The target is a hemerythrin-like domain-containing protein from Gammaproteobacteria.

Target sequence: MMEEYDWLFHEHSIQEEMLEDCNEAANLLLWDECKETFNIMITMMKTHMALEEEVIYPAYERHPDLPQDPVKALRLEHDHLVQRFSDLYQILKKRNSEHLVSAIKLAILDLNHHHDKEEDFFPPMAGHLLLP

Starting minibinder sequence: MSPKEKLNEVVDIYKKLLEKLLELLKEKNGEFFEKIKKRIEKIENESPDKRLEEFYELFKEVVEKLQ

Backbone model:
């Protein structure tokens, strides 16, 4: 049973829900709630990406027989997501609801696409986490 | 579910994953296994923000020992 990647899929879903919650709070002009939700989401995202970059991706990369281009692309996507979230926070500070809602919708698409790619490769990646 | 409740759920995910990986070390390095179990118990008394960060740091230590 491939139980290890079940936690990754579950956390990916929670991350997407958090970003949607931020979007809803911004749309309703609930700025304290939006900021709190965003900060919690960022804490989760940073930790999750760090785990992937420091543990999950290297476990896969140590097996040169496996395709390397997909994981290289995933690492670059992390850099883009970090920048996107930084830009979102700047918009949030200005409390411009229309701008933030539009920017969050684009971020949700980027996040969903990134998670879809990881979920396509997770069974091979999870299986290699514990190989010598 | 509130944002704080979602954070708690993620913290539980990290704890469960950590515990599964730690079991792989039980026969290989029993001293390390016991040390990490005690640290997990201490971490459970902390706020969710701190638990997430500390479980992540423990996760790195455990994977390093598995290699």
């Amino acid at each position: 049973m491939m139980e290890e990647y079940d936690w990754l899929f579950h956390e990916h879903s929670i991350q997407e829900e958090m970003l949607e919650d931020c979007n809803e709070a911004a749309n309703l002009l609930l700025w304290d709630e939006c900021k709190e939700t965003f900060n919690i989401m960022i804490t989760m995202m940073k930790t999750h990406m760090a785990l992937e970059e420091e543990v999950i991706y290297p476990a896969y990369e140590r097996h040169p027989d496996l395709p390397q281009d997909p994981v290289k692309a995933l690492r670059l996507e992390h850099d883009h997501l970090v920048q996107r979230f930084s830009d979102l926070y700047q918009i949030l500070k200005k409390r411009n609801s229309e701008h933030l809602v539009s920017a969050i919708k684009l971020a949700i698409l980027d996040l969903n696409h990134h998670h879809d790619k990881e979920e396509d490769f997770f069974p091979p990646m999870a299986g290699h986490l514990l190989l010598p | 579910m509130s944002p704080k409740e979602k954070l708690n759920e993620v913290v539980d995910i990290y704890k469960k994953l950590l515990e599964k990986l730690l079991e792989l070390l039980k026969e290989k390095n029993g001293e390390f296994f016991e040390k990490i179990k005690k640290r997990i118990e201490k971490i459970e008394n902390e706020s969710p923000d701190k638990r997430l960060e500390e479980f992540y740091e423990l996760f790195k230590e455990v994977v390093e020992k598995l290699q």

All structures and effects on binding described here are computed predictions, not laboratory measurements.

## Positions 3 and 4

With aspartate in place of the binder's Pro3 and arginine in place of Lys4, the predicted interaction with the target is weakened. In the starting design, these first-helix residues pack against target Thr37 and form a salt bridge with target Glu36, respectively. The variant has no reliable pose, and neither substitution can be singled out.

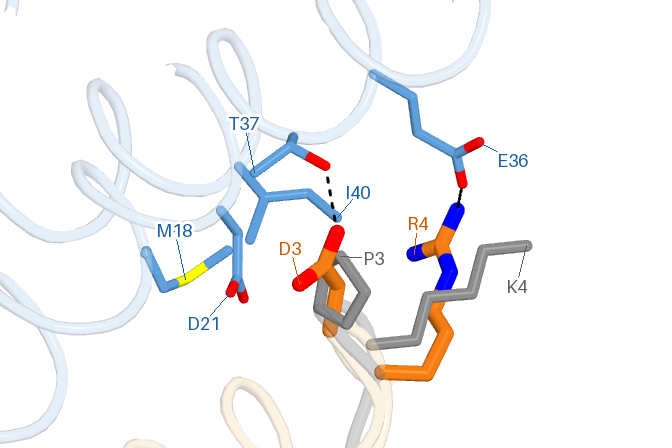
Aspartate 3 and arginine 4 near target Glu36 and Thr37, with old side chains gray, new ones orange and target residues blue. Throughout, dashed lines are the polar contacts of just the one model drawn; the description keeps to bonds found in a majority of the models.

## Position 14

From what the model says, phenylalanine in place of Tyr14 likely diminishes binding. The tyrosine lies against target Trp7, Glu11, Thr47 and Leu51, hydrogen bonding to Glu11 and the His48 backbone. Phenylalanine keeps only the Leu51 contact, suggesting that the missing hydroxyl anchors the ring.

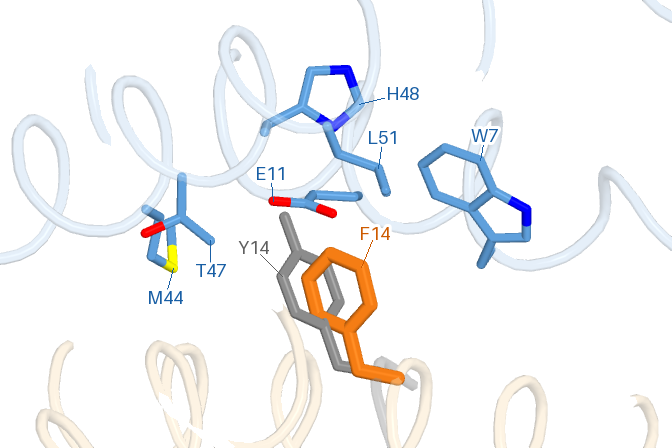
Phenylalanine in place of Tyr14, with target Trp7, Glu11, His48 and Leu51.

## Position 13

With alanine in place of Ile13, predicted affinity comes out about even with the current lead, still the starting design. Isoleucine covers target Trp7 and His10, whereas alanine only grazes Trp7, and binder Lys4 loses its salt bridge. Bulk here appears dispensable, but the substitution is not kept.

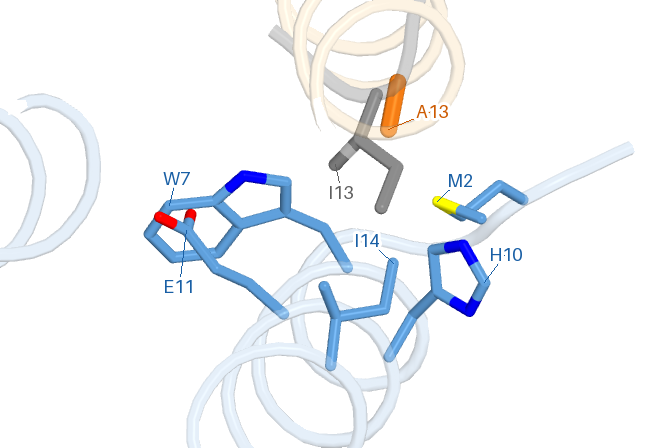
Alanine in place of Ile13, beside target Trp7 and His10.

## Positions 6 and 17

With tryptophan in place of Lys6 and phenylalanine in place of Leu17, the modelled association seems to deteriorate. Lys6 packs against target Ile14 and Met18 and pairs its charge with Glu17 and Asp21, while binder Leu17 touches target Trp7. No dependable pose emerges. Losing the salt bridges is a plausible cause, though either ring could also fit poorly.

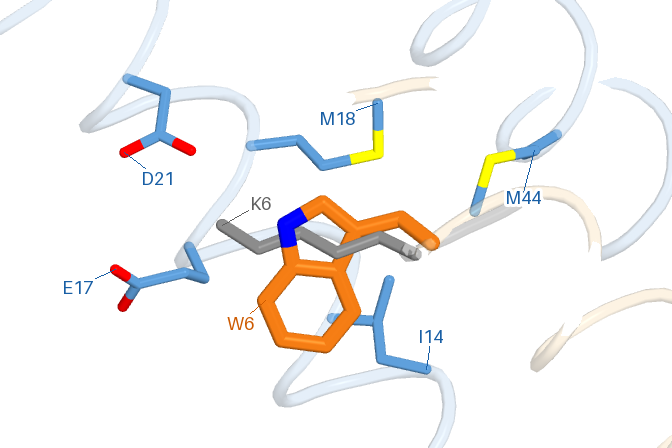
Tryptophan in place of Lys6, near target Ile14, Glu17, Met18 and Asp21.

## Position 52

The variant with tryptophan in place of Leu52 is predicted to engage the target far less strongly than the current lead. This third-helix leucine rests on target Thr43 and Thr47. The variant cannot be placed with confidence, perhaps because the site has no room for an indole ring.

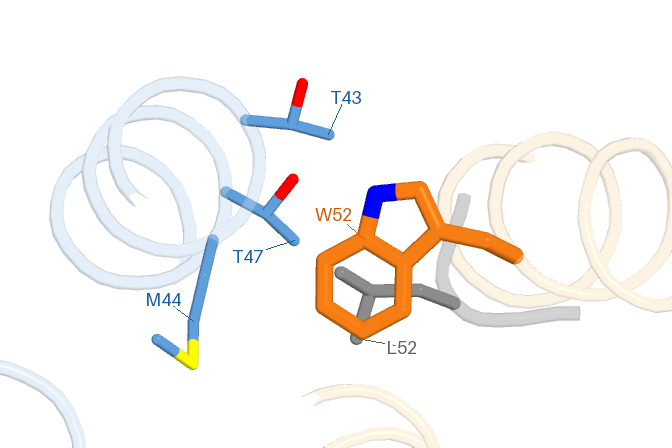
Tryptophan in place of Leu52, by target Thr43, Met44 and Thr47.

## Position 53

The variant with isoleucine in place of Glu53 probably binds better, according to the model. Glutamate makes no lasting contact, but isoleucine packs against target Thr43, plausibly extending the nonpolar patch beside binder Leu52. Across the interface, binder Lys6, Ile13 and Lys16 gain packing with target Glu17, Glu11 and Trp7, respectively. This variant becomes the current lead.

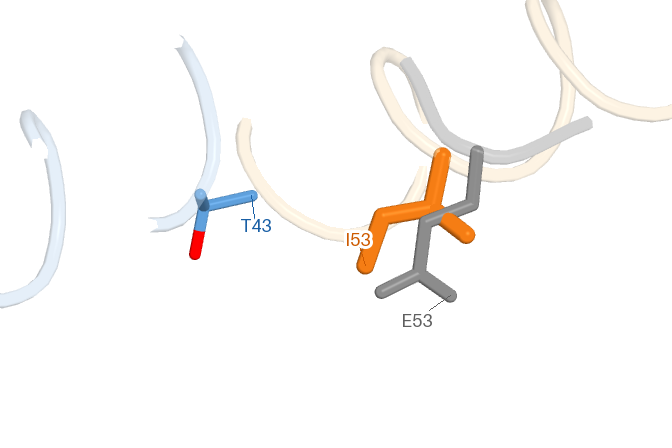
Isoleucine in place of Glu53, beside target Thr43.

## Positions 10 and 24

With asparagine in place of Val10 and tryptophan in place of Leu24, the computed interaction is weakened. Valine sits among target Glu11, Ile14 and Met44. Asparagine adds a hydrogen bond to Glu11 but loses Ile14, while the tryptophan reaches target Leu131. Binder Pro3, Lys4 and Lys6 also lose contacts. A polar amide may suit this largely nonpolar spot poorly, though its effect is not isolated.

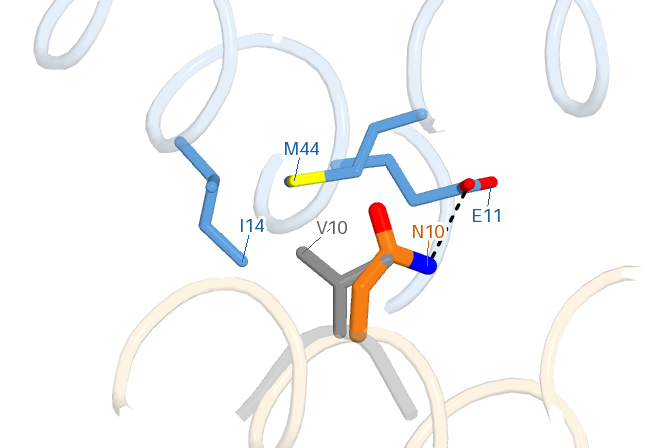
Asparagine in place of Val10, with target Glu11, Ile14 and Met44.

## Positions 13 and 17

The model suggests that glutamate in place of Ile13, together with alanine in place of Leu17, likely enhances binding. The glutamate gives up packing on target Glu11, stays against Trp7 and His10, and adds a hydrogen bond to His10. The alanine keeps target Trp7 but loses Glu4. Binder Tyr14 and Phe59 gain contact with Trp7, so the smaller residue may let the helices settle around that ring. Credit cannot be divided, and both substitutions enter the current lead.

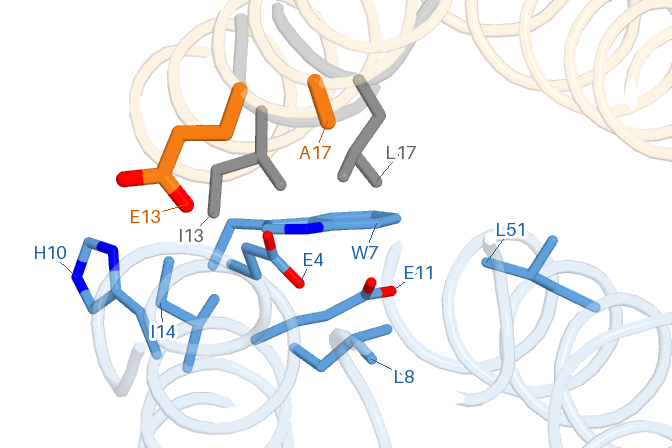
Glutamate 13 and alanine 17, around target Glu4, Trp7 and His10.

## Positions 52 and 56

With glutamate in place of Leu52 and phenylalanine in place of Tyr56, predicted affinity falls far behind the current lead. Leu52 now packs on target Met44 and Thr47; glutamate hydrogen bonds to Thr47 but loses Met44. Phenylalanine retains the tyrosine's packing on target Thr47, Ala50 and Leu51, without its hydrogen bond to Glu54. Putting a charge where leucine covered nonpolar surface could be costly.

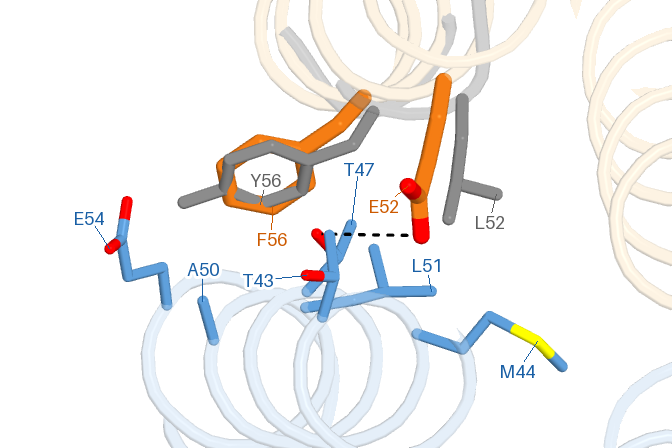
Glutamate 52 and phenylalanine 56, with target Met44, Thr47, Leu51 and Glu54.

## Positions 56 and 66

With phenylalanine in place of both Tyr56 and Leu66, the predicted association seems to hold. Position 56 again loses only its bond to target Glu54, and position 66 moves from brushing target Leu130 to packing against it. Unless these effects cancel, the hydroxyl matters little, which points to glutamate 52 as the previous variant's main liability. The current lead stays unchanged.

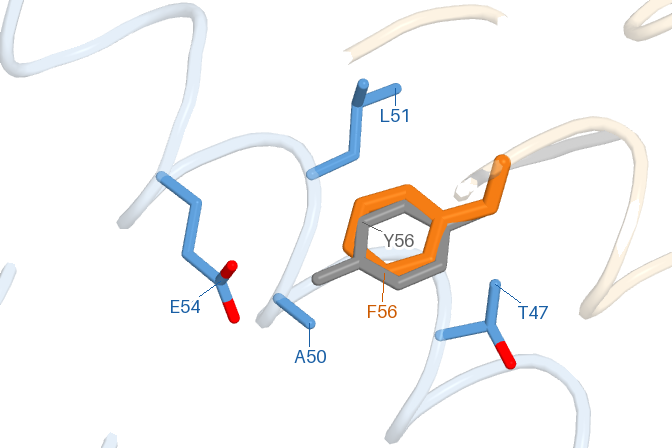
Phenylalanine in place of Tyr56, by target Thr47, Ala50, Leu51 and Glu54.

## Positions 7 and 52

The variant with isoleucine in place of Leu7 and tyrosine in place of Leu52 is expected to engage the target far less strongly. Isoleucine preserves the contacts with target Ile40 and Met44. Tyrosine keeps the leucine's partners and adds hydrogen bonds to target Glu11 and the Met44 backbone, but binder Tyr14 stops packing on Glu11, and Lys4 and Phe59 also lose contacts. The larger ring may disturb its neighbors, although the isoleucine could contribute.

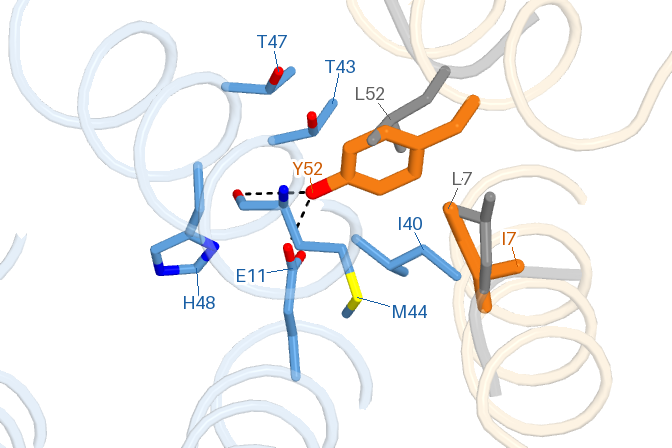
Tyrosine 52 and isoleucine 7, with target Glu11, Ile40, Met44 and Thr47.

## Positions 9 and 13

The variant with isoleucine in place of Glu9 and methionine in place of Glu13 probably binds about equally in the model. Both hydrogen bonds to target His10 disappear, while isoleucine shifts to target Ile14 and methionine packs against Trp7, His10 and Glu11. Nonpolar contact may offset the lost bonds. Neither substitution is adopted here.

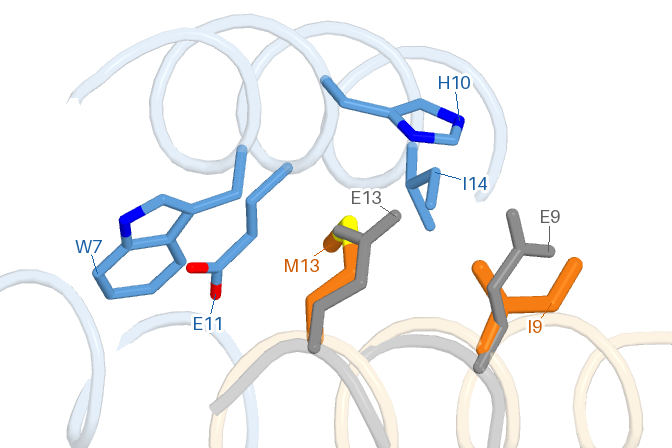
Methionine 13 and isoleucine 9, by target Trp7, His10, Glu11 and Ile14.

## Position 59

With methionine in place of Phe59, the predicted interaction is strengthened. Methionine keeps target Trp7 and Leu51 but loses Val55, and binder Tyr56 and Lys60 lose their polar links to target Glu54. These contacts do not explain the gain, though a flexible side chain might fit more comfortably than a rigid ring. Methionine joins the current lead.

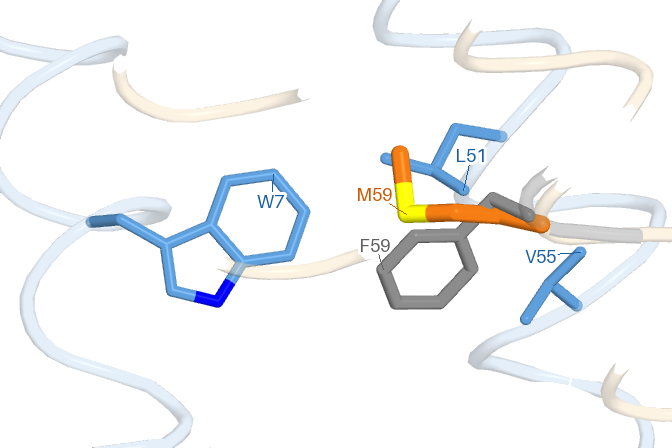
Methionine in place of Phe59, near target Trp7, Leu51 and Val55.

## Positions 9 and 56

By the model's account, isoleucine in place of Glu9 with lysine in place of Tyr56 likely enhances binding. Glu9 packs on target His10, whereas isoleucine only skims His10 and Ile14. Lysine's hydrocarbon stem preserves the packing on target Thr47, Ala50 and Leu51, and its amine forms a salt bridge with Glu54. Binder Pro3 gains contacts, though Glu57 comes near the like-charged target Glu54. The salt bridge is a plausible source of the gain, but is not tested alone. Both substitutions are carried forward.

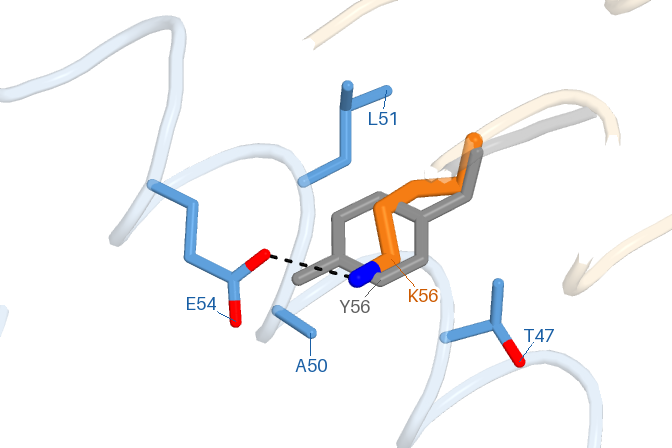
Lysine in place of Tyr56, with target Thr47, Ala50, Leu51 and Glu54.

## Leucine at position 3

With leucine in place of Pro3, computed affinity comes out far behind the current lead. Leucine retains proline's contacts with target Glu36, Thr37 and Ile40 and adds Met18. Binder Ile53 and Lys56 gain contacts too, but Leu7, Glu13 and Leu52 lose their packing on target Met44, Trp7 and Thr47, respectively. The binder appears to shift at the expense of central contacts.

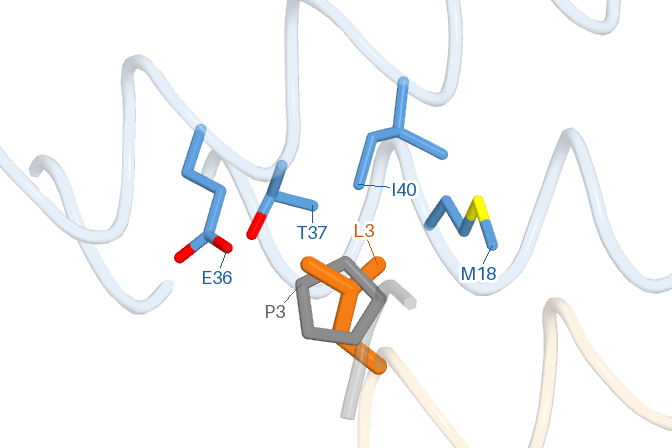
Leucine in place of Pro3, with target Met18, Glu36, Thr37 and Ile40.

## Lysine at position 3

With lysine in place of Pro3, the modelled association seems to deteriorate sharply. No trustworthy pose remains, despite the potential charge partner in target Glu36. Every replacement tried here fares worse, suggesting that proline's compact, rigid ring suits the start of this helix.

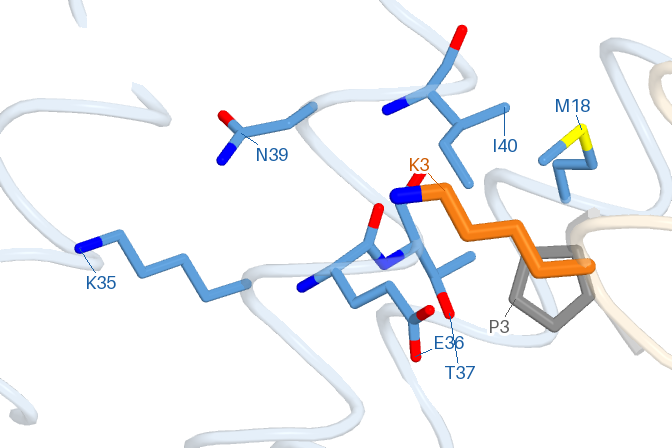
Lysine in place of Pro3, overlaid on the earlier design's pose near target Glu36, Thr37 and Ile40.

## What the predictions favor

The best design carries Ile9, Glu13, Ala17, Ile53, Lys56 and Met59. It has a confidently modelled interface and is predicted to bind far better than the starting design.

Final sequence: MSPKEKLNIVVDEYKKALEKLLELLKEKNGEFFEKIKKRIEKIENESPDKRLIEFKELMKEVVEKLQ

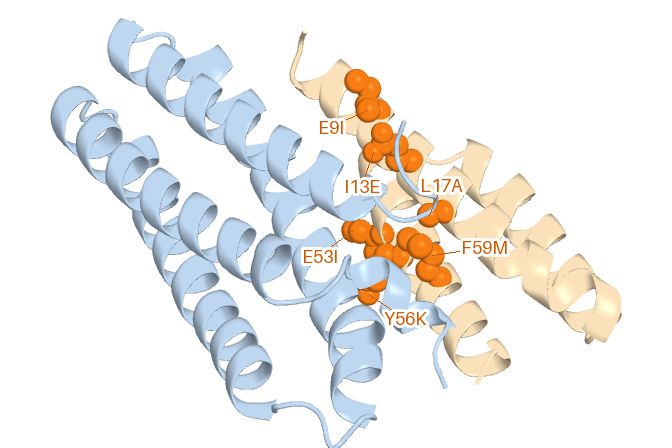
The final complex, with the target pale blue, the binder pale orange and side chains that differ from the start as orange spheres.

The predictions favor a closely fitting nonpolar center with polar anchors. On the binder's first helix, that means proline at 3, aliphatic residues at 7 and 10 against target Met44, and tyrosine at 14 bonding to target Glu11. Binder Lys4 and Lys6 complement the target's acidic Glu36, Glu17 and Asp21. Positions 9 and 13 are more permissive, and alanine at 17 works alongside glutamate at 13.

On the third helix, they favor leucine at 52, isoleucine at 53, methionine at 59, and a residue at 56 that covers target Thr47, Ala50 and Leu51, with lysine also reaching Glu54.

Avoid replacing binder Pro3, removing the Tyr14 hydroxyl, or putting aromatic or acidic side chains at 52. Treat bulky rings at 6 and 17 and a polar residue at 10 with caution, as these fare worse in paired substitutions. Extra contacts or hydrogen bonds alone do not ensure better predicted binding, especially when neighboring residues lose their packing.